The target is a bacterial glutathione reductase, possibly a single domain of it. The binding site is strongly acidic, with a few aromatic side chains and a prominent arginine among its carboxylates.

Target sequence: MNLELIRNALSSSDSESIQTLLDDEETVFWVDWREEDDVLVEYCEEILQTGELSAEELDADNEAGFELFVQYQERRIKVPLETGEGDRHITLVSINQVLKPDYEIRFCIDSNGSDTLAFLPLPTTDWQALESEFGEAVDKHFYRLSDKPNLFTDQVNF

Starting design, a 91-residue minibinder: ELEELFLDFLEKVRDVFAFFDFDLEAFAEIAAGLTDEERFDYFIEYVDQAMDSFYAQRKSRRSPDRKEKKKIFKSLLRMKRRIIKAREEAR

Predicted complex (target, then binder):
């Protein structure tokens, strides 16, 4: 991951700096709503390089035929899928839950407006340092994930 | 640079052909008759249709071709982002 690209985007807010950040696949990962949920965990691990973040799909007697678990260190949680169907948003929220308090994924607001959205995972200490240095600018560019709104299915105004 | 992007797109569409009945020659002939602005939209629409088809045709998550489908899907996603970026820069 490249903190300098993030700092450049926060300091300038110009489209070139933002585009450079969003194009760096070692810093930001992209999620399309048609992707499988377990792949999101792989994308996040490719950036964070924790060596300890993984996903497990197990056969289940439900409509989708599977359940999804996310694991980090000794913590393992089941992604709360309503019907056993996939949900990229709730999977991202679940990744954040298992990574807490070491890391946090935030939504890159500048990627909004398409079927494919960008996300930035960082150590929480790096988020705190960025917030200390740039204040409000962090919230202009990076949105904290919660159960609602669903970034892929809901209309969200930023 | 746009011509290279469009040629690279046509090459990647060939990979999708292995999974769908697709007439690459007809697709390229249509694209050749479009303006750059129309090509951006045409290629983006094609990528979305391909992604929709992969999603609709998803097999058992244990099927032997699942890894290949993930690679093709990721390649299409990267190409879609490149086309969208080029369209924004051209505006």
């Amino acid at each position: 991951m490249n903190l300098e690209l993030i700092r450049n985007a926060l300091s300038s807010s110009d489209s070139e700096s933002i585009q450079t950040l969003l194009d760096d696949e070692e810093t930001v990962f992209w999620v399309d709503w048609r992707e499988e949920d377990d792949v999101l965990v792989e994308y996040c691990e490719e950036i964070l390089q924790t060596g300890e973040l993984s996903a497990e799909e197990l056969d289940a007697d439900n409509e989708a035929g599977f359940e999804l678990f996310v694991q980090y260190q000794e913590r393992r949680i089941k992604v709360p899928l309503e019907t056993g169907e996939g949900d990229r948003h709730i999977t991202l929220v679940s990744i954040n839950q298992v990574l807490k308090p070491d890391y946090e994924i935030r939504f890159c607001i500048d990627s909004n407006g398409s079927d494919t959205l960008a996300f930035l995972p960082l150590p929480t200490t790096d988020w705190q340092a960025l917030e200390s240095e740039f204040g409000e600018a962090v919230d202009k560019h990076f949105y904290r994930l919660s159960d609602k709104p669903n970034l892929f299915t809901d209309q969200v105004n930023f | 640079e746009l011509e290279e992007l469009f040629l690279d797109f046509l090459e990647k569409v060939r990979d999708v052909f292995a999974f769908f009945d697709f007439d690459l020659e007809a697709f390229a002939e249509i694209a050749a008759g479009l303006t750059d602005e129309e090509r951006f939209d045409y290629f983006i629409e094609y990528v979305d249709q391909a992604m929709d088809s992969f999603y609709a045709q998803r097999k058992s998550r244990r099927s032997p071709d699942r890894k290949e489908k993930k690679k093709i899907f990721k390649s299409l996603l990267r190409m879609k982002r490149r086309i969208i970026k080029a369209r924004e820069e051209a505006r």

Binder helix 3 gathers around target R34, while the following loop and helix 4 present lysines and arginines to the acidic surface. All structures are predicted, and each outcome comes from comparing modelled interfaces, not from measurement.

## Round 1: positions 74 and 77

The mutations are K to E at position 74 and L to M at position 77, both in helix 4. K74 lies against target Y43 and pairs with E46, while L77 touches target D32. Computed binding is essentially unchanged, so the starting design remains the incumbent. E74 trades the salt bridge for a hydrogen bond to Y43, and M77 also reaches target E35 and T116. These changes may offset one another.

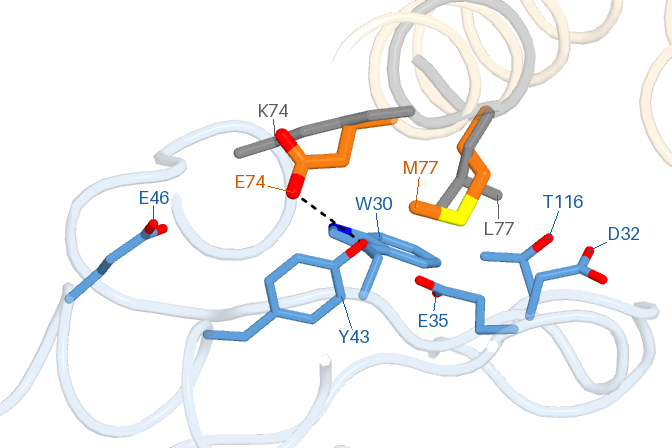
K to E at 74 and L to M at 77 (old side chains gray, new orange), with target W30, D32, E35, Y43, E46 and T116 in blue. Only one of the repeated predictions is pictured each time, with dashes for its possible hydrogen bonds; a bond that most other predictions lack is treated as absent in the text.

## Round 2: positions 74 and 88

Helix 4 takes K to R at position 74 and E to R at position 88. K74 contacts target Y43 and E46, whereas E88 has no stable partner. The predicted gain is large, and this design becomes the incumbent. R74 keeps the lysine's contacts, and binder R88 adds a hydrogen bond to target Q19 and a salt bridge to D23, replacing one from binder K85. This anchor plausibly helps, though neither mutation is tested alone.

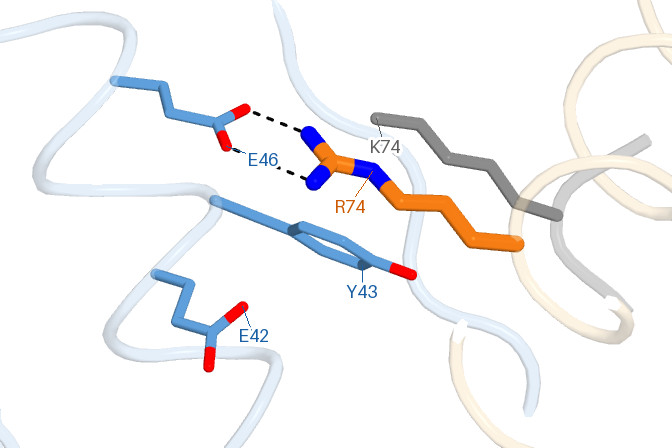
K to R at 74, with target E42, Y43 and E46.

## Round 3: positions 73 and 77

This round combines F to R at position 73 with L to H at position 77. In the incumbent, F73 rests on target D32, R34 and E35, and L77 on T116. Computed binding goes down sharply. The variant cannot be placed reliably, so its contacts are unknown. Repulsion from target R34 or poor accommodation of the polar histidine could be responsible.

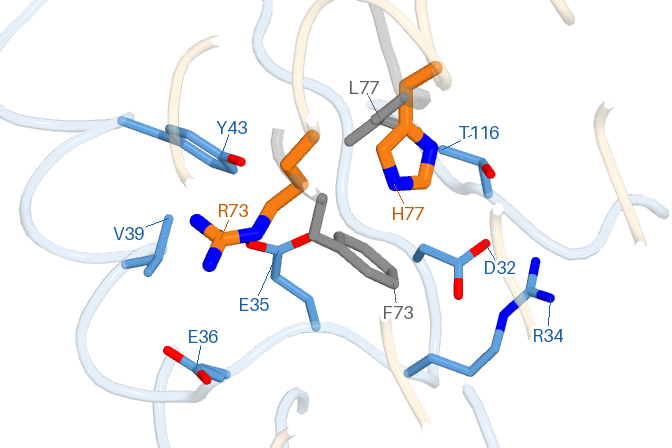
F to R at 73 and L to H at 77, with target residues including D32, R34, E35 and T116.

## Round 4: position 81

The mutation is R to E at position 81, where the helix 4 arginine lies against target W30. A large predicted loss follows. E81 only grazes target T116, and binder R88 loses its hydrogen bond to Q19. A long cation probably suits the tryptophan ring and its acidic surroundings much better than a carboxylate does.

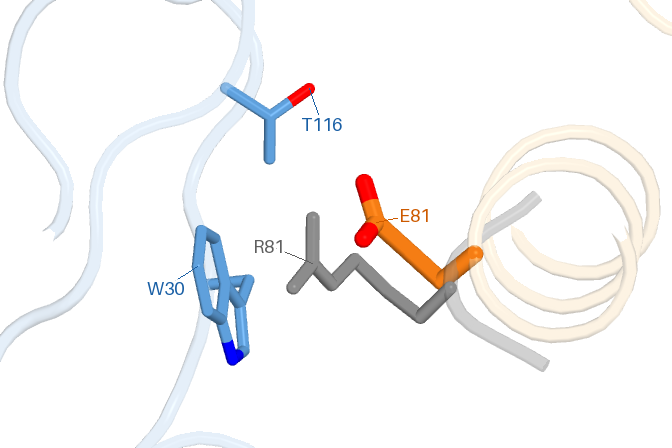
R to E at 81, with target W30 and T116.

## Round 5: positions 51 and 66

M to D at position 51, in helix 3, accompanies R to H at position 66, in helix 4. M51 sits against target D32 and R34, and R66 pairs with target E36 and E57. Computed binding falls steeply, and no dependable bound arrangement emerges. Placing an acid beside D32 and removing a cation from the glutamates could both contribute.

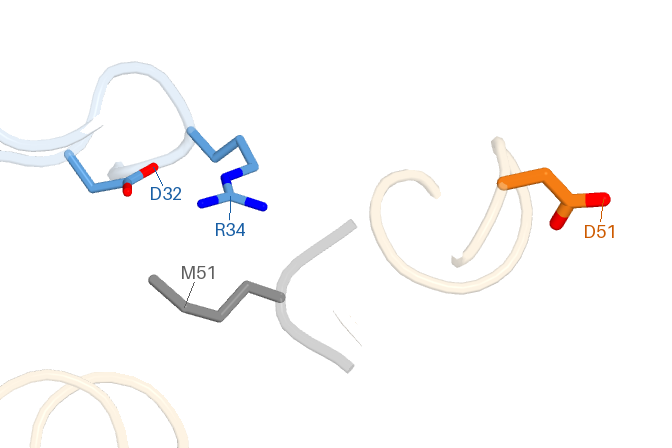
M to D at 51, overlaid on the incumbent's pose, with target D32 and R34.

## Round 6: positions 52 and 66

The mutations are D to G at position 52, in helix 3, and R to I at position 66. D52 forms a salt bridge with target R34, as R66 does with E36 and E57. The result is a predicted loss. G52 hardly reaches R34, and I66 finds no lasting partner. Lost charge pairing is the likely cause, and glycine may also loosen the helix.

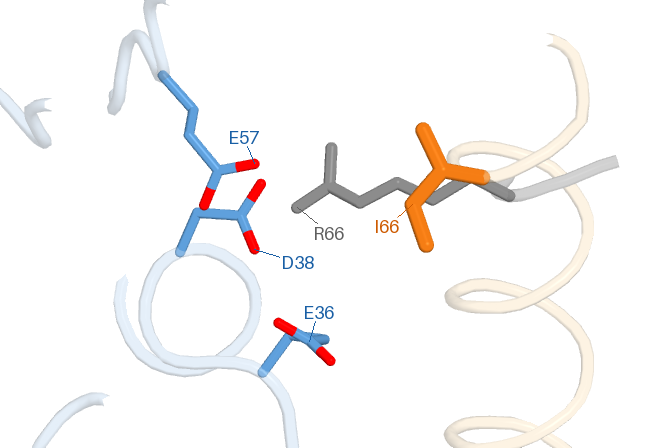
R to I at 66, with target E36, D38 and E57.

## Round 7: positions 48 and 70

D to F at position 48, in helix 3, comes with K to V at position 70, in helix 4. D48 holds target R34 through a salt bridge and a backbone hydrogen bond, despite lying near target D115. K70 pairs with target E36 and D38 and touches V39. Computed binding drops far below the incumbent's. The binder's placement becomes uncertain, plausibly because neither hydrophobic replacement can pair with these charges.

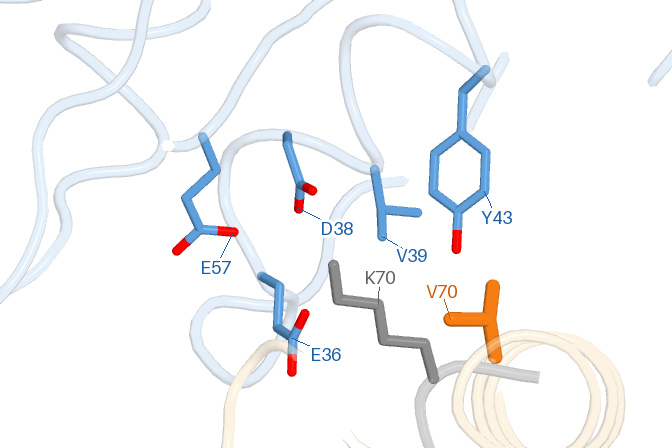
K to V at 70, with target E36, D38, V39, Y43 and E57.

## Round 8: position 52

D to K at position 52 reverses the charge of a residue paired with target R34. Computed binding goes down. K52 makes only glancing contact with R34, and binder D48 also loses its hold on that arginine. New salt bridges along helix 4 apparently fail to compensate, which suggests that this part of the site favors an acidic partner.

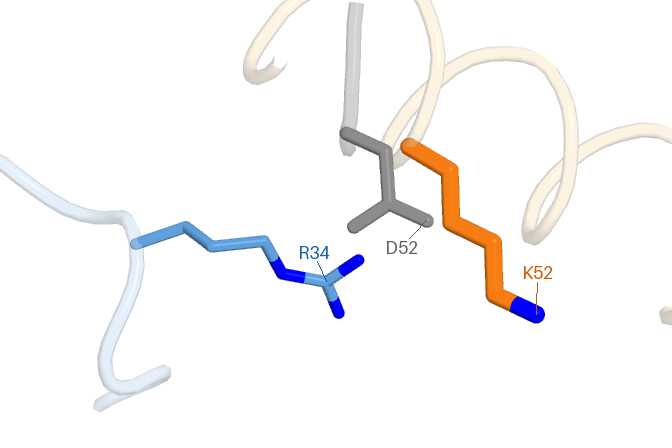
D to K at 52, with target R34.

## Round 9: positions 58 and 73

This round pairs R to E at position 58, in helix 3, with F to L at position 73. R58 hydrogen-bonds to the backbone of target E35 and touches E36, close to the target's own R88. F73 covers target D32, R34 and E35. The pair gives a predicted loss. E58 just brushes E36, and L73 has no persistent contact. Glutamate cannot donate the arginine's hydrogen bond, which may matter, but the two effects are not separated.

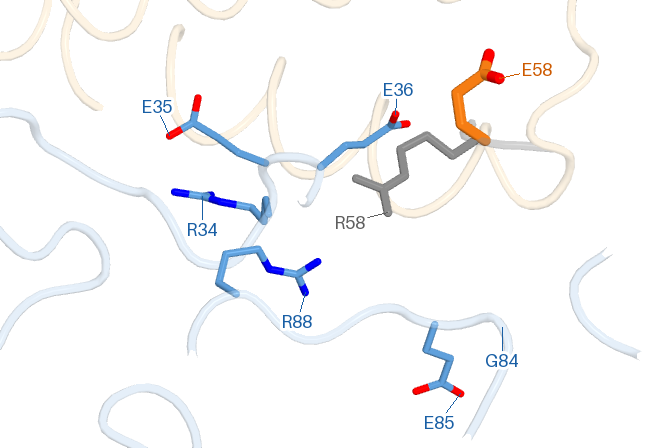
R to E at 58, with target R34, E35, E36, G84, E85 and R88.

## Round 10: position 17

The mutation is F to E at position 17, a helix 1 residue with no stable target contact. Computed binding goes up, making this design the incumbent. E17 also stays clear of the target, while binder R74 gains a salt bridge to target E42. The contacts do not explain how the distant mutation helps.

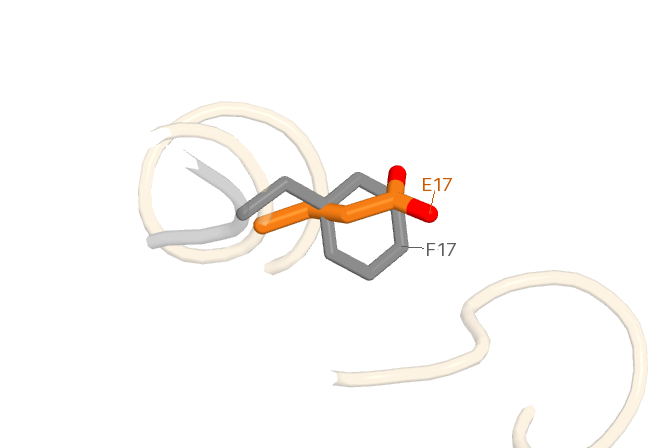
F to E at 17, with no target residue near enough to draw.

## Round 11: positions 37 and 46

Helix 3 takes E to I at position 37 and Y to Q at position 46. Neither original residue engages the target. The variant shows a predicted loss. The replacements make no lasting contact either, and the small shifts elsewhere offer no clear explanation. An effect on the binder's own fold is possible.

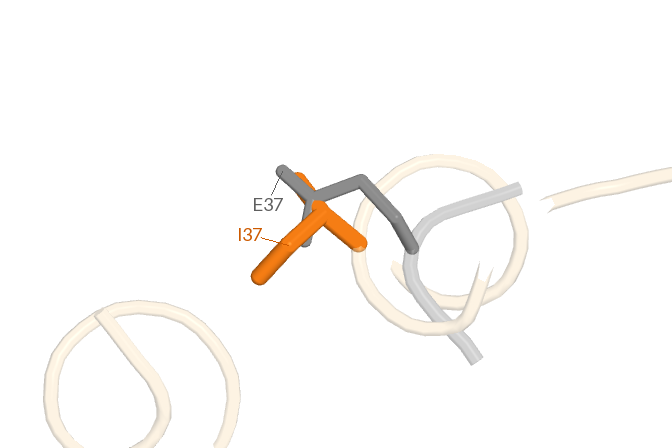
E to I at 37, with no target residue near enough to draw.

## Round 12: positions 20 and 81

F to Y at position 20 joins R to V at position 81. F20 lies in a loop off the interface, while R81 rests on target W30. The predicted loss is large. Y20 remains unengaged, and V81 still touches W30. Together with round 4, this suggests that arginine's charge or reach matters beyond simple contact, although Y20 may contribute.

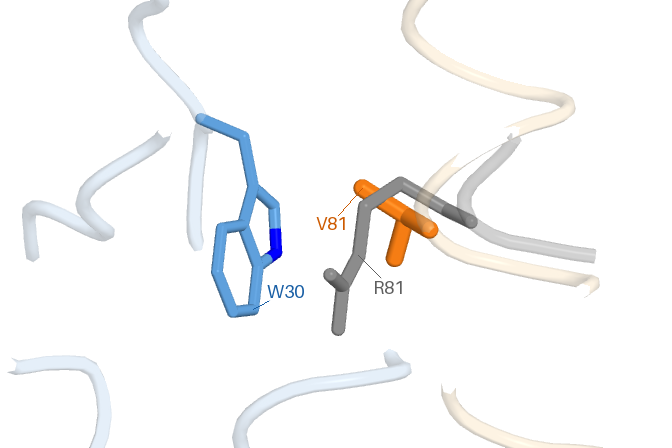
R to V at 81, with target W30.

## Round 13: positions 13 and 73

The mutations are V to L at position 13 and F to E at position 73. V13, in helix 1, has no target partner, while F73 meets target D32, R34 and E35. Computed binding holds about level, and the incumbent stays. Neither new residue engages the target, but binder L77 shifts onto D32 and E35, and R81 pairs with target E25. These contacts may make up for the missing ring.

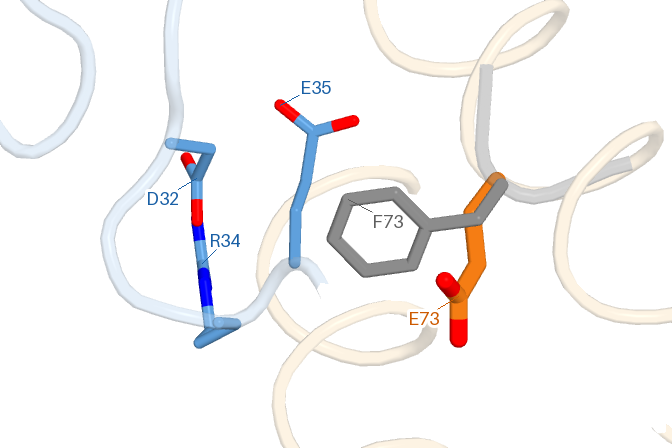
F to E at 73, with target D32, R34 and E35.

## Round 14: position 66

R to K at position 66 alters the residue bridging target E36 and E57. There is no appreciable predicted change, and the mutation is not kept. K66 retains E57, while binder R58 takes up a salt bridge with E36. Preserving the positive charge appears sufficient here.

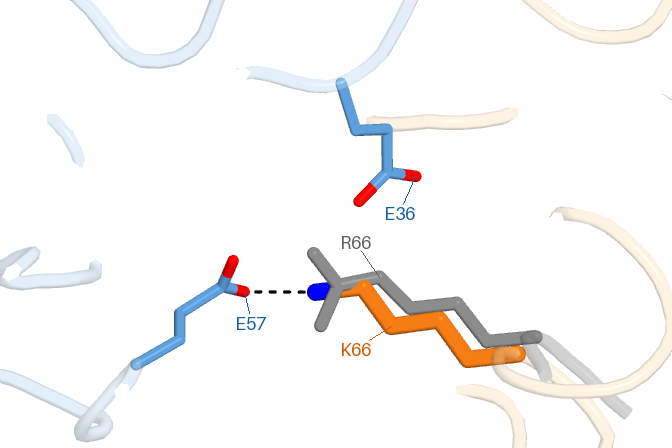
R to K at 66, with target E36 and E57.

## Round 15: position 73

F to E at position 73 now appears alone, replacing the ring that lies on target D32, R34 and E35. Computed binding is about the same, leaving the incumbent in place. As in round 13, E73 has no stable partner, L77 moves onto D32 and E35, and R81 gains E25. The ring therefore seems dispensable, which points toward position 58 as the likelier source of the loss in round 9.

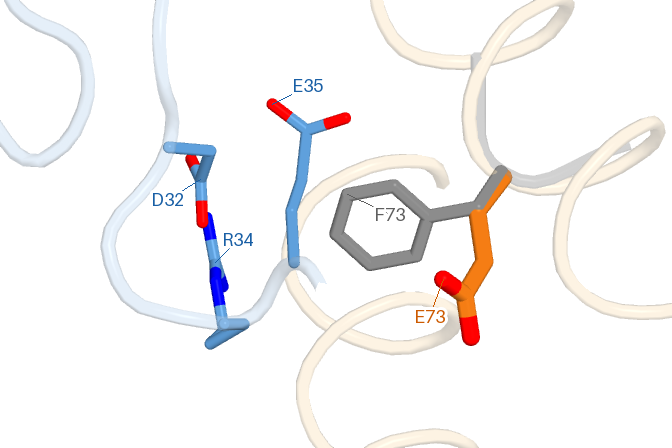
F to E at 73, shown beside target D32, R34 and E35.

## The resulting design

The best design is the incumbent from round 10. It carries F to E at position 17, K to R at position 74 and E to R at position 88, for a large predicted gain over the start.

Final sequence: ELEELFLDFLEKVRDVEAFFDFDLEAFAEIAAGLTDEERFDYFIEYVDQAMDSFYAQRKSRRSPDRKEKKKIFRSLLRMKRRIIKARREAR

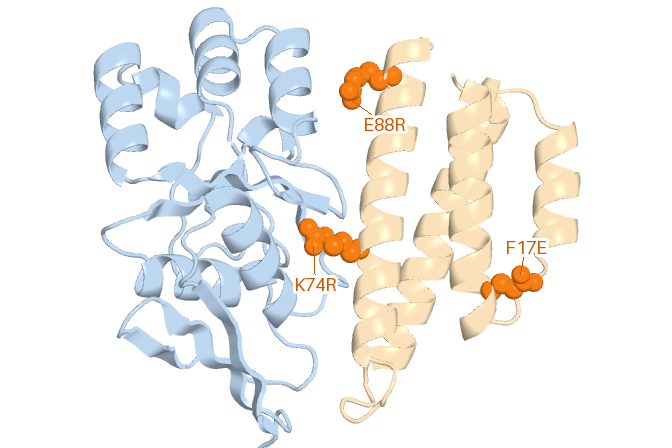
The whole complex, with the target pale blue, the binder pale orange and the side chains that differ from the start as orange spheres.

The predictions favor a binder with a largely cationic face and an acidic patch for target R34. That patch consists of binder D48 and D52, supported by packing from M51 and Y55. On the cationic face, R58 donates hydrogen bonds to the target backbone, R61 and R62 meet target E57 and D59, arginine or lysine at 66 reaches E57, and K70 pairs with E36 and D38. Farther along helix 4, the favored arginines are R74 against target E42, Y43 and E46, R81 against W30, and R88 against Q19 and D23.

The clearest changes to avoid are charge reversals at binder positions 52 and 81, each of which lowers computed binding by itself. Paired mutations argue more tentatively against acids at 51 and 58 and against removing charge at 48, 66, 70 and 81. Position 73 accepts phenylalanine or glutamate, but arginine there combined with histidine at 77 is disfavored. Residues outside the interface also deserve care, since they can move predicted binding in either direction.